# Side-chain recognition in a nanobody designed against RimP

The target is ribosome maturation factor RimP from Longimonas, or possibly one domain of it.

Target sequence: MPNDASAPTTLDEKIRAVVASVLRPTEYFLVDIEIRGHRGTRVVEIFVDGDDGIGHDDLAAISRDVGFELDVDEVVPGSYTLDVSSPGIKRPLTAPRQYQKNVGRELRIKYDDPDDGSTQYDVVTLTAADNETVTIELPSGSTHTLPYHAIERAKIELPW

Starting nanobody, numbered sequentially along the chain: QVQLVESGGGLVQPGGSLRLSCAASGSFFSIKEMGWYRQAPGEQRESVASMTSDGTATYADSVKGRFTISRDNAKNTVALQMNSLKPEDTAVYYCHALIMDENSVRQYWGQGTQVTVSS

Co-folded model of the target and the binder:
Amino acid sequence: MPNDASAPTTLDEKIRAVVASVLRPTEYFLVDIEIRGHRGTRVVEIFVDGDDGIGHDDLAAISRDVGFELDVDEVVPGSYTLDVSSPGIKRPLTAPRQYQKNVGRELRIKYDDPDDGSTQYDVVTLTAADNETVTIELPSGSTHTLPYHAIERAKIELPW
Amino acid sequence: QVQLVESGGGLVQPGGSLRLSCAASGSFFSIKEMGWYRQAPGEQRESVASMTSDGTATYADSVKGRFTISRDNAKNTVALQMNSLKPEDTAVYYCHALIMDENSVRQYWGQGTQVTVSS
């Protein structure tokens, strides 16, 4: 890659770089970033999690540190709101590490069937996950190993 | 909906004092931190003082010994007592809060109040 690939070029990339720096010495990881609005009214939502969850005081510390870094470097043009949250159990899984931490749980999942490419919507058991794929077990006992791009949406299935 | 409402700014002579106050209103779980930032024309916004819910205060070096932050957790208010004011303290002062709502910590800002220190 060209040498200029070492510098973030979009607002999303710049924010991700700040968050990565803040999280590096911690046990927490970035789940996702969402940027809404336009100059002067932007909302920057940062979702973080940990293998054993994340408490409110640690969320506040991350919010403070990210906010400070964004302000010092004037990363976000104009006024903005910064939200740092943990994904609730109801939010879809997006990061491979979220799948990895939830091995053994049931998922409600929408995905492309690896055999025929058809879109499927099942409640399955998540039996394995790594950085590239997940393995699910259907109620029938059949299993699929899916690349993450084959998964449109996955959520923890709740008993209620 | 959370709102921060500031008061107490104004014009004062060098060596004078002002007290800023800010109240948080709305629906929220808890306030993790309240504090004050300031921004002078042409400058970056800087932290002035903050206080966590357990009472731990942090101050910018430039204001230590002159400014005192306090919180009333029952009223969801923060105040900044500014003594021995200097011309370089001239800025718009913004109330700032880190507020917990369910599973998120959100930053909130007041509208700002002008503090002008001049003879």
């Amino acid at each position: 890659m060209p040498n200029d690939a070492s510098a973030p070029t979009t607002l999303d990339e710049k924010i991700r770089a700040v968050v990565a720096s803040v999280l590096r010495p911690t046990e927490y990881f970035l789940v996702d970033i969402e940027i809404r609005g336009h100059r002067g009214t932007r909302v920057v939502e940062i979702f973080v999690d940990g293998d054993d969850g994340i408490g409110h005081d640690d969320l506040a510390a991350i919010s403070r540190d990210v906010g400070f870094e964004l302000d010092v470097d004037e990363v976000v043009p104009g006024s903005y709101t910064l939200d740092v949250s943990s994904p609730g159990i109801k939010r879809p899984l997006t990061a491979p590490r979220q799948y990895q931490k939830n091995v053994g749980r049931e998922l409600r999942i929408k995905y492309d069937d690896p055999d025929d490419g058809s879109t499927q919507y099942d409640v399955v058991t998540l039996t394995a996950a790594d950085n590239e794929t997940v393995t699910i077990e259907l109620p029938s006992g059949s299993t699929h190993t899916l690349p993450y791009h084959a998964i449109e949406r996955a959520k923890i299935e709740l008993p209620w | 909906q959370v709102q921060l409402v500031e008061s107490g700014g104004g014009l004062v002579q060098p060596g004078g004092s002002l007290r800023l106050s800010c109240a948080a209103s709305g629906s929220f779980f808890s306030i993790k931190e309240m504090g004050w930032y300031r921004q002078a024309p042409g400058e970056q916004r800087e932290s002035v003082a903050s206080m966590t819910s357990d009472g731990t205060a942090t101050y910018a070096d430039s204001v230590k010994g002159r400014f005192t932050i306090s919180r009333d957790n029952a009223k969801n208010t923060v105040a900044l007592q500014m003594n021995s004011l200097k011309p370089e303290d001239t800025a718009v002062y913004y109330c700032h809060a880190l507020i917990m709502d369910e599973n998120s910590v959100r930053q909130y800002w007041g509208q700002g109040t002008q503090v002008t220190v001049s003879s």

All structures and binding effects here are computed, and only experiment could confirm them.

## 1. p.Glu33Pro

Judged against the starting nanobody, the initial reference, p.Glu33Pro confers diminished predicted binding. Proline removes a negative charge from CDR1 and constrains its backbone. Neither design docks reliably, so contacts cannot explain the loss.

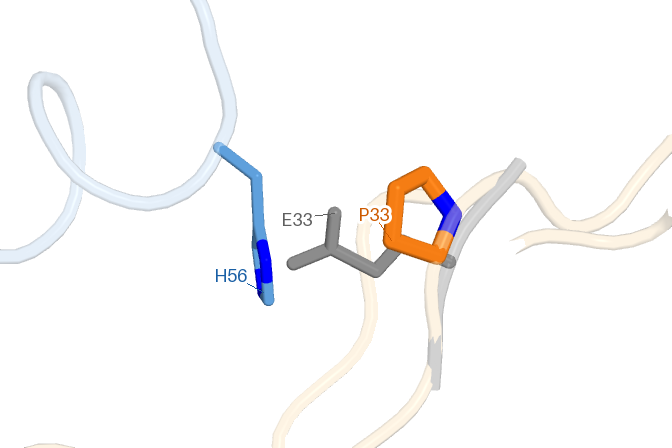
p.Glu33Pro near target His56, with the old binder laid onto the new pose, the old side chain gray, the new one orange and target residues blue. Here and below, any dashes link polar atoms that lie close in one sampled model; the text goes by what most predictions agree on, which may be fewer bonds.

## 2. p.Glu102Leu/p.Arg106Gly

Modeled together, p.Glu102Leu/p.Arg106Gly appear to impair binding. Both edits remove charges from CDR3, and glycine adds flexibility, but no dependable pose shows which matters.

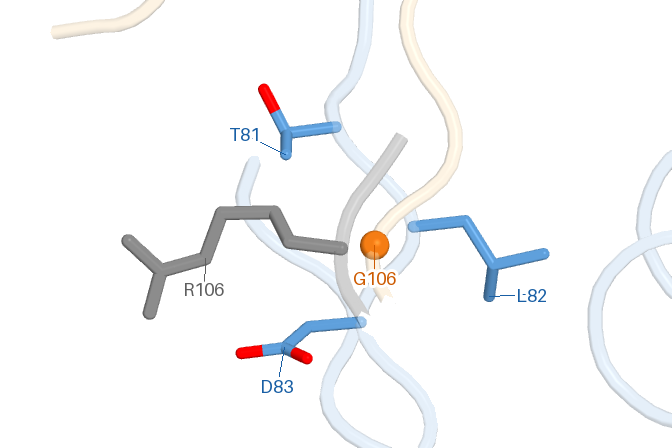
p.Arg106Gly beside target Thr81, Leu82 and Asp83.

## 3. p.Glu33Tyr/p.Glu102Val

The p.Glu33Tyr/p.Glu102Val variant is predicted to bind less strongly than the reference. Acids give way to an aromatic ring in CDR1 and a branched hydrophobe in CDR3. The binding mode remains undefined.

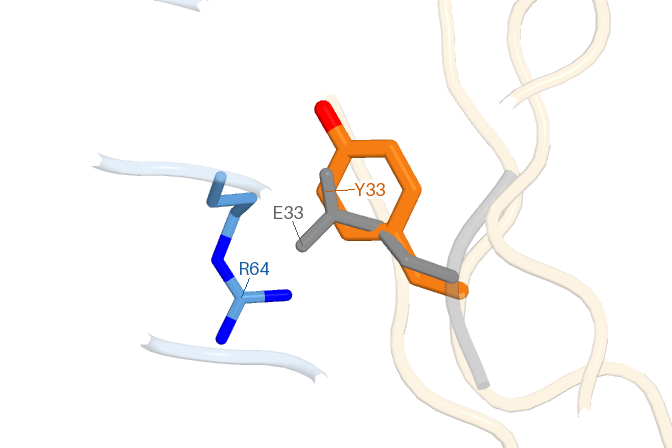
p.Glu33Tyr beside target Arg64.

## 4. p.Met100Phe/p.Val105Ala

Against the reference, p.Met100Phe/p.Val105Ala confers weaker computed binding. One CDR3 side chain becomes bulkier and more rigid while another shrinks. Placement is still uncertain, and this pair alone cannot separate their effects.

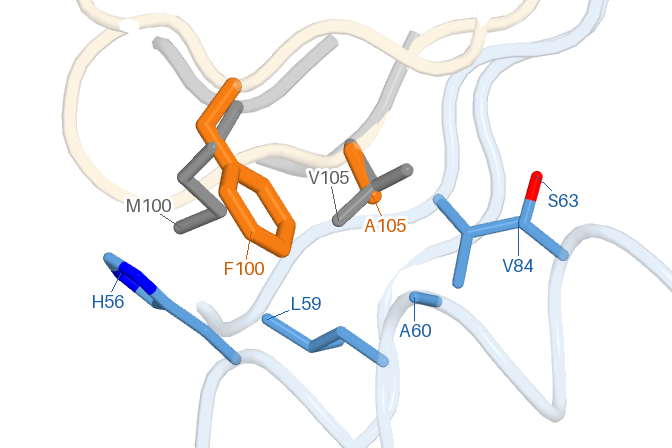
p.Met100Phe/p.Val105Ala with target His56, Leu59, Ala60, Ser63 and Val84.

## 5. p.Asn103Leu/p.Arg106Lys

In the model, p.Asn103Leu/p.Arg106Lys appears to impair binding. CDR3 trades an amide for a hydrocarbon and one positive group for another. Again, there are no trustworthy contacts to interpret.

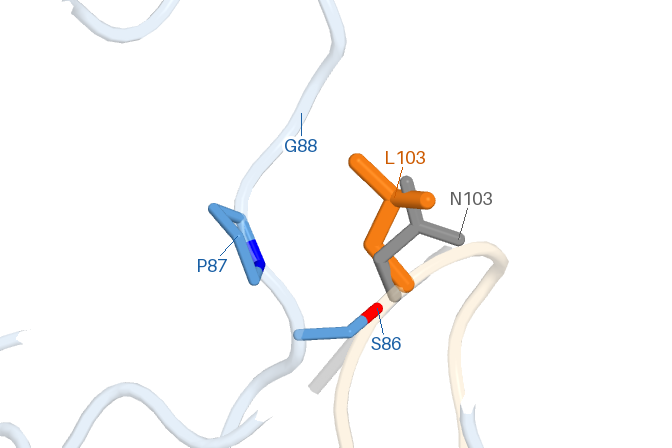
p.Asn103Leu near target Ser86, Pro87 and Gly88.

## 6. p.Glu102Arg

The p.Glu102Arg variant is expected to bind about as strongly as the reference. A pose does emerge, with the backbone of binder Arg102 hydrogen-bonded to target His56. That bond needs no particular side chain, which may explain why reversing the charge matters little. The starting nanobody remains the reference.

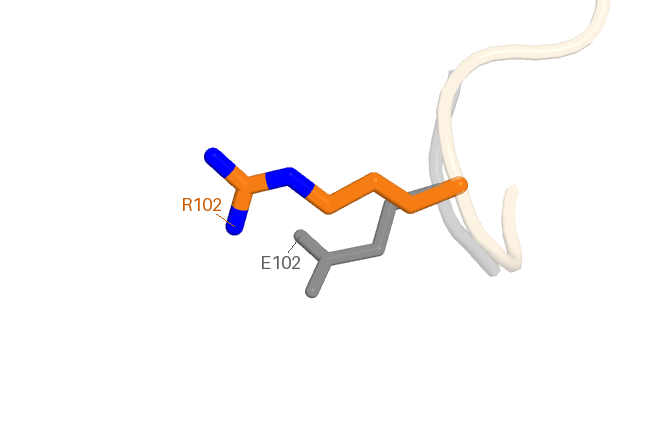
p.Glu102Arg, with no target residue near enough to be drawn.

## 7. p.Val105Ala

Judged against the reference, p.Val105Ala confers improved predicted binding. Where the valine design had no settled position, binder Ala105 rests against Leu59 in a target helix. Its backbone hydrogen-bonds to target Ser63 and to the backbone of Val84, in a target strand.

A methyl group plausibly lets CDR3 approach closely enough to pair with that strand. Since variant 4 also contained this edit, Phe100 is the likely liability there. This variant becomes the reference.

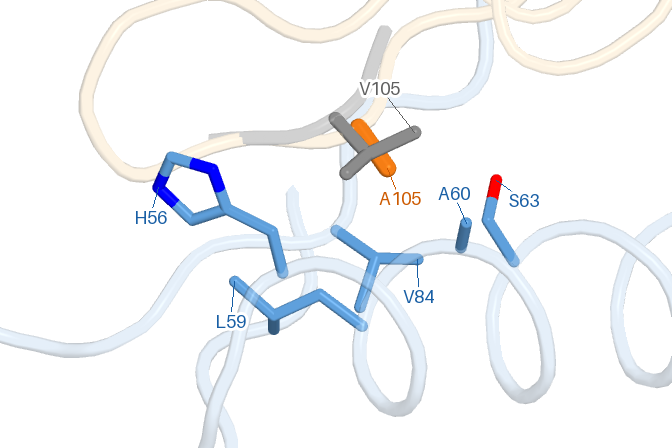
p.Val105Ala among target His56, Leu59, Ala60, Ser63 and Val84.

## 8. p.Glu102Asp/p.Ala105Gln

When p.Glu102Asp/p.Ala105Gln is modeled, binding appears severely impaired. The pose dissolves, taking with it the backbone bond from binder Glu102 to target His56 and the contacts of Ala105. Glutamine may be too large for the space beside target Leu59, although the shortened acid could also contribute.

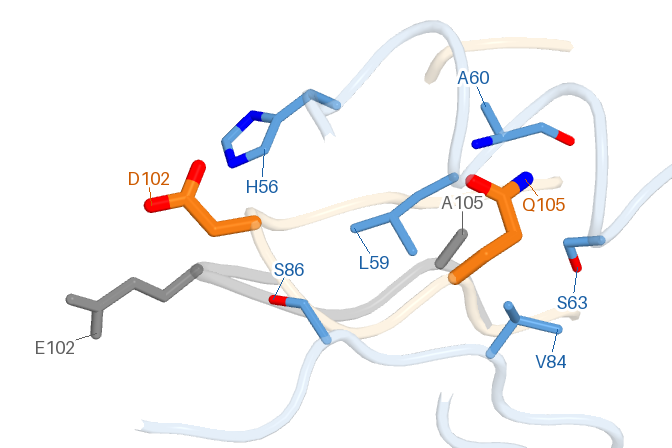
p.Glu102Asp/p.Ala105Gln laid onto the earlier design's pose, near target His56, Leu59, Ser63, Val84 and Ser86.

## 9. p.Leu98Gly

The p.Leu98Gly variant is predicted to bind less strongly than the reference. In CDR3, Leu98 lies against Ala60 and Arg64 of the target helix. Glycine offers no side chain to cover that surface, which probably explains why the variant lacks a reliable pose.

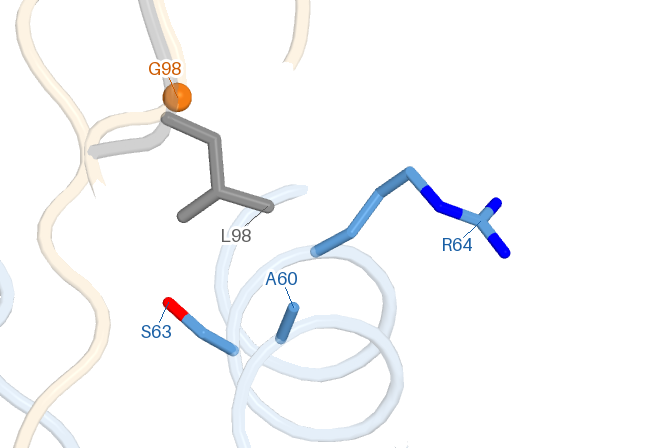
p.Leu98Gly opposite target Ala60, Ser63 and Arg64.

## 10. p.Ala105Phe

Relative to the reference, p.Ala105Phe confers diminished computed binding. Alanine's fit against target Leu59 and its backbone bonds to Ser63 and Val84 give way to uncertain docking. Taken with valine and glutamine, the result suggests that size matters more here than hydrophobicity.

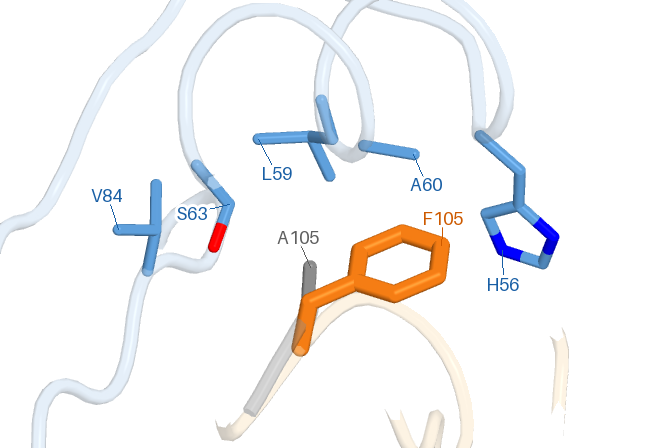
p.Ala105Phe among target His56, Leu59, Ala60, Ser63 and Val84.

## 11. p.Gln107Phe

Modeling p.Gln107Phe suggests that it impairs binding. In CDR3, Gln107 hydrogen-bonds to both the side chain and backbone of target Ser63, while its own backbone pairs with target Leu82. A phenyl ring cannot reproduce the amide's bonds, a likely reason that the pose is lost.

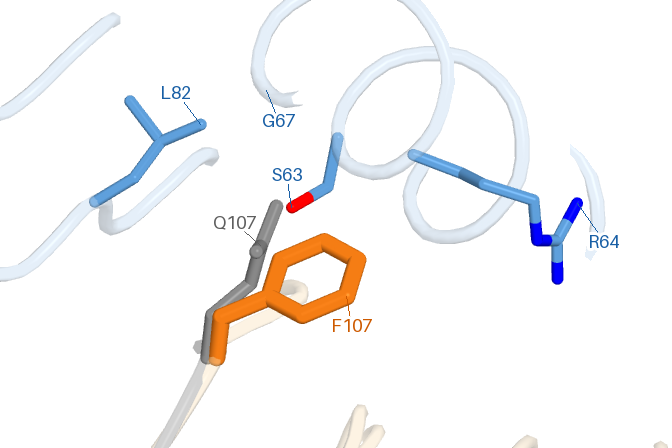
p.Gln107Phe laid onto the earlier design's pose, near target Ser63, Arg64, Gly67 and Leu82.

## 12. p.Glu33Asp/p.Asp101Gly

The p.Glu33Asp/p.Asp101Gly variant is predicted to bind much more strongly than the reference. Binder Asp33 keeps the salt bridge to target Arg64, though without glutamate's additional packing. In CDR3, residue 101 only grazes target His56, whether it is aspartate or glycine.

These contacts do not explain so large a gain. The shorter acid may hold the bridge with less flexibility, or glycine may ease the CDR3 turn, but neither edit is tested alone. Both pass into the new reference.

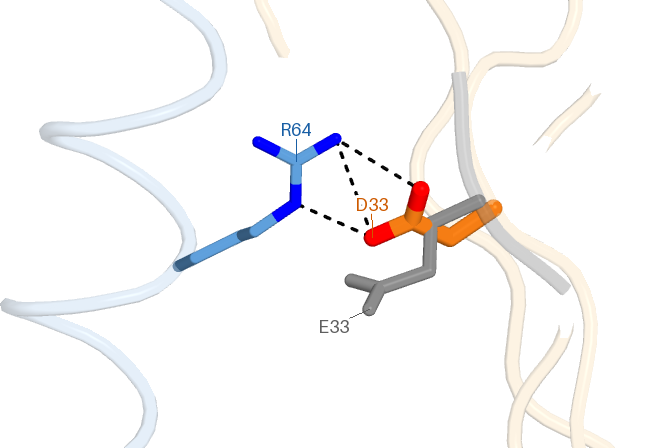
p.Glu33Asp beside target Arg64.

## 13. p.Leu98Lys

Judged against the reference, p.Leu98Lys confers greatly diminished predicted binding. Leucine's contact with target Ala60 and Arg64 disappears along with any clear pose. Lysine would bring a positive charge to a largely nonpolar contact beside an arginine, probably an unfavorable combination.

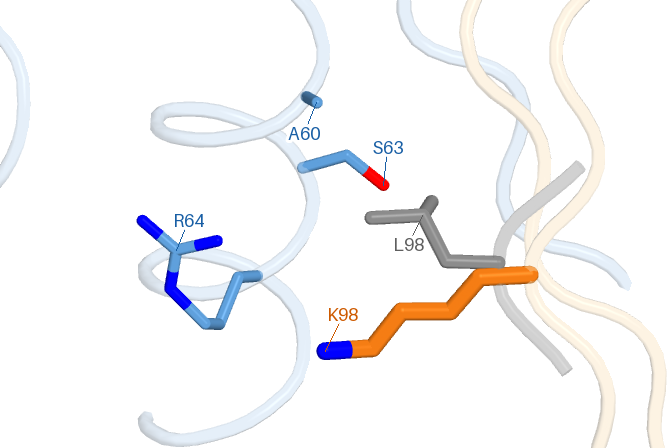
p.Leu98Lys opposite target Ala60, Ser63 and Arg64.

## 14. p.Phe29Ile

In the model, p.Phe29Ile appears to leave binding essentially unaffected. The CDR1 phenylalanine leans against target His56, whereas isoleucine makes no lasting contact. The ring therefore seems to contribute little. The reference keeps Phe29.

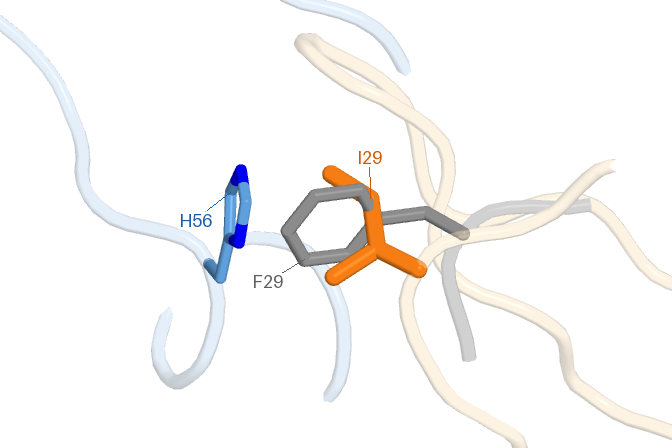
p.Phe29Ile near target His56.

## 15. p.Asn103Thr

The p.Asn103Thr variant is expected to bind about as strongly as the reference. Either residue forms a main-chain hydrogen bond with the backbone of target Ser86, so the exchange of small polar side chains plausibly matters little. Asn103 is retained.

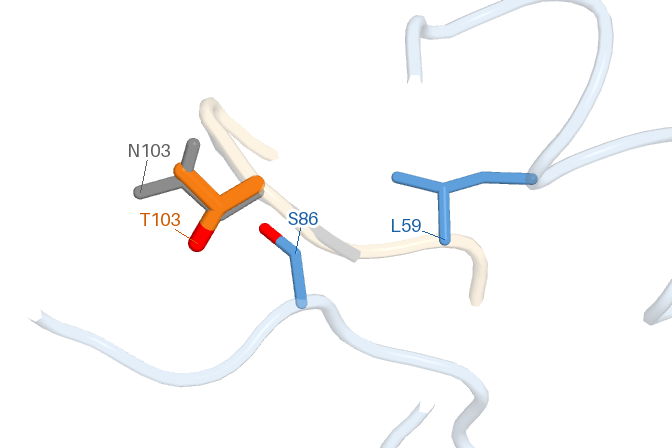
p.Asn103Thr with target Leu59 and Ser86.

## 16. p.Asn103Ser/p.Ser104Gly

Against the reference, p.Asn103Ser/p.Ser104Gly confers weaker computed binding. Binder Ser103 preserves the backbone pairing with target Ser86 and adds further hydrogen bonding to it. However, Ser104 sat against target Ser85, and Gly104 merely brushes Leu59, Val84 and Ser85.

Neighboring binder Ala105 also loses its contact with target Leu59 and its bond to Ser63. Glycine may loosen this stretch of CDR3, although its effect is not isolated.

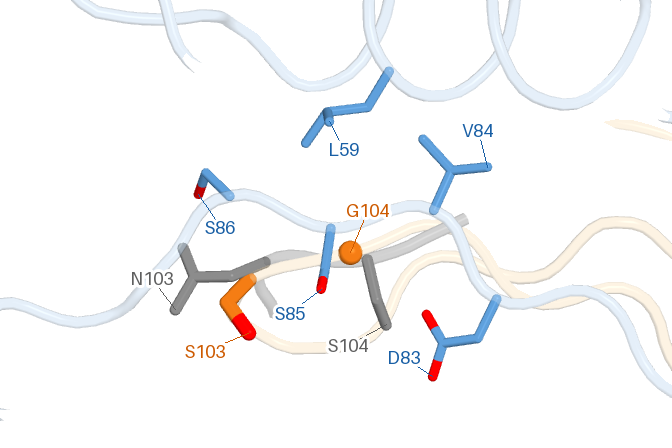
p.Asn103Ser/p.Ser104Gly along target Leu59, Asp83, Val84, Ser85 and Ser86.

## 17. p.Leu98Thr

As modeled, p.Leu98Thr appears to impair binding severely. Threonine still reaches target Ala60 but no longer Arg64. Binder Gln107 now lies against that arginine and loses its bonds to the backbones of target Ser63 and Leu82. Framework Gln44 also loses its packing with target Glu74.

With the glycine and lysine results, this suggests that leucine's nonpolar bulk helps hold the wider interface in register.

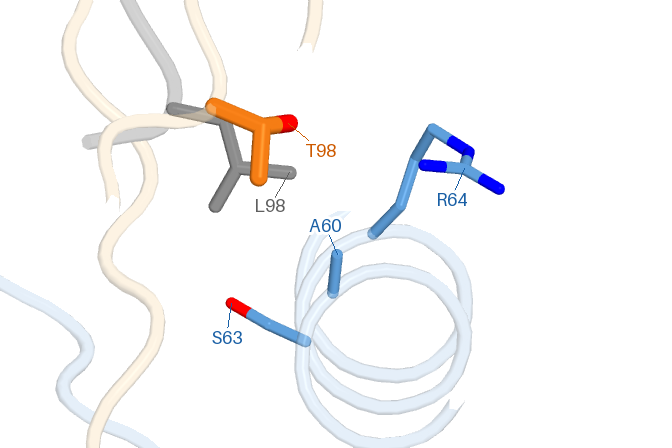
p.Leu98Thr opposite target Ala60, Ser63 and Arg64.

## 18. p.Arg106Val

The p.Arg106Val variant is predicted to bind more strongly than the reference. Binder Arg106 lay across target Thr81 and Asp83, forming a salt bridge with the latter. Valine gives up the bridge but still touches Asp83, and binder Tyr108 now settles against Thr81.

Valine's branched side chain favors extended backbones and may steady the strand pairing while leaving room for tyrosine. The earlier glycine and lysine lack that branching, although both came with other edits. This variant becomes the reference.

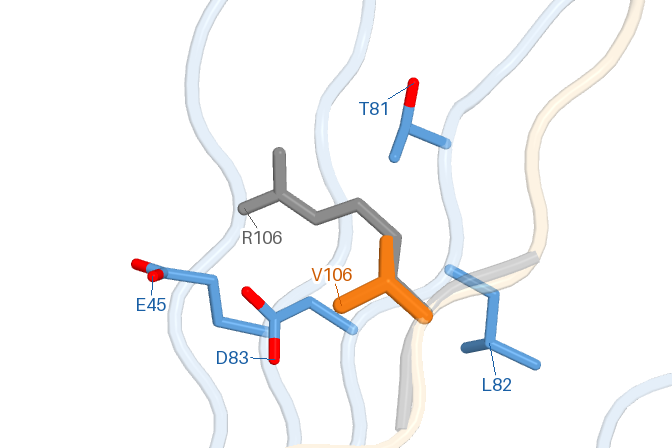
p.Arg106Val with target Glu45, Thr81, Leu82 and Asp83.

## What RimP asks of a binder

The best design overall carries p.Glu33Asp/p.Asp101Gly/p.Val105Ala/p.Arg106Val. Its predicted binding is far better than that of the starting nanobody, and its modeled interface is moderately confident.

Final sequence: QVQLVESGGGLVQPGGSLRLSCAASGSFFSIKDMGWYRQAPGEQRESVASMTSDGTATYADSVKGRFTISRDNAKNTVALQMNSLKPEDTAVYYCHALIMGENSAVQYWGQGTQVTVSS

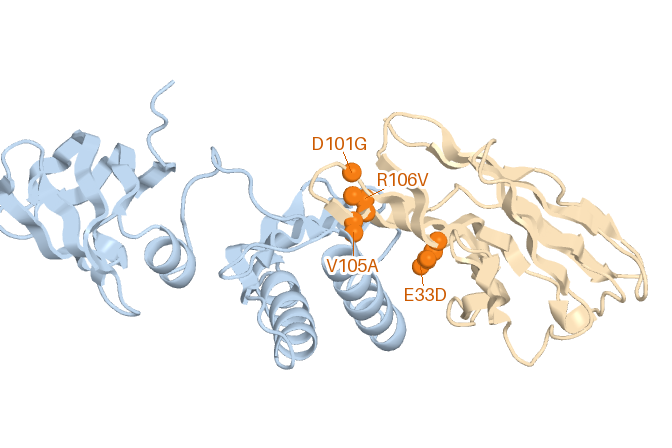
The final complex, with the target pale blue, the binder pale orange and side chains that differ from the start as orange spheres.

The predictions favor a CDR3 that runs along the target's strand, with binder residues 103, 105 and 107 pairing backbone to backbone with target Ser86, Val84 and Leu82. Position 105 does best with compact alanine beside target Leu59. Position 106 favors valine over a salt-bridging arginine, with Tyr108 covering target Thr81.

Against the target helix, the models favor nonpolar Leu98 at Ala60 and Arg64, and the amide of Gln107 at Ser63. CDR1 supplies complementary charges: Asp33 meets target Arg64, and Lys32, never varied, meets target Asp57. Asp33 and Gly101 are supported only as a pair. Binder positions 29, 102 and 103 each tolerate at least one alternative.

The predictions argue against bulk at binder position 105, small or positively charged residues at 98, and phenylalanine at 107. With less certainty, they also disfavor phenylalanine at 100 and glycine at 104.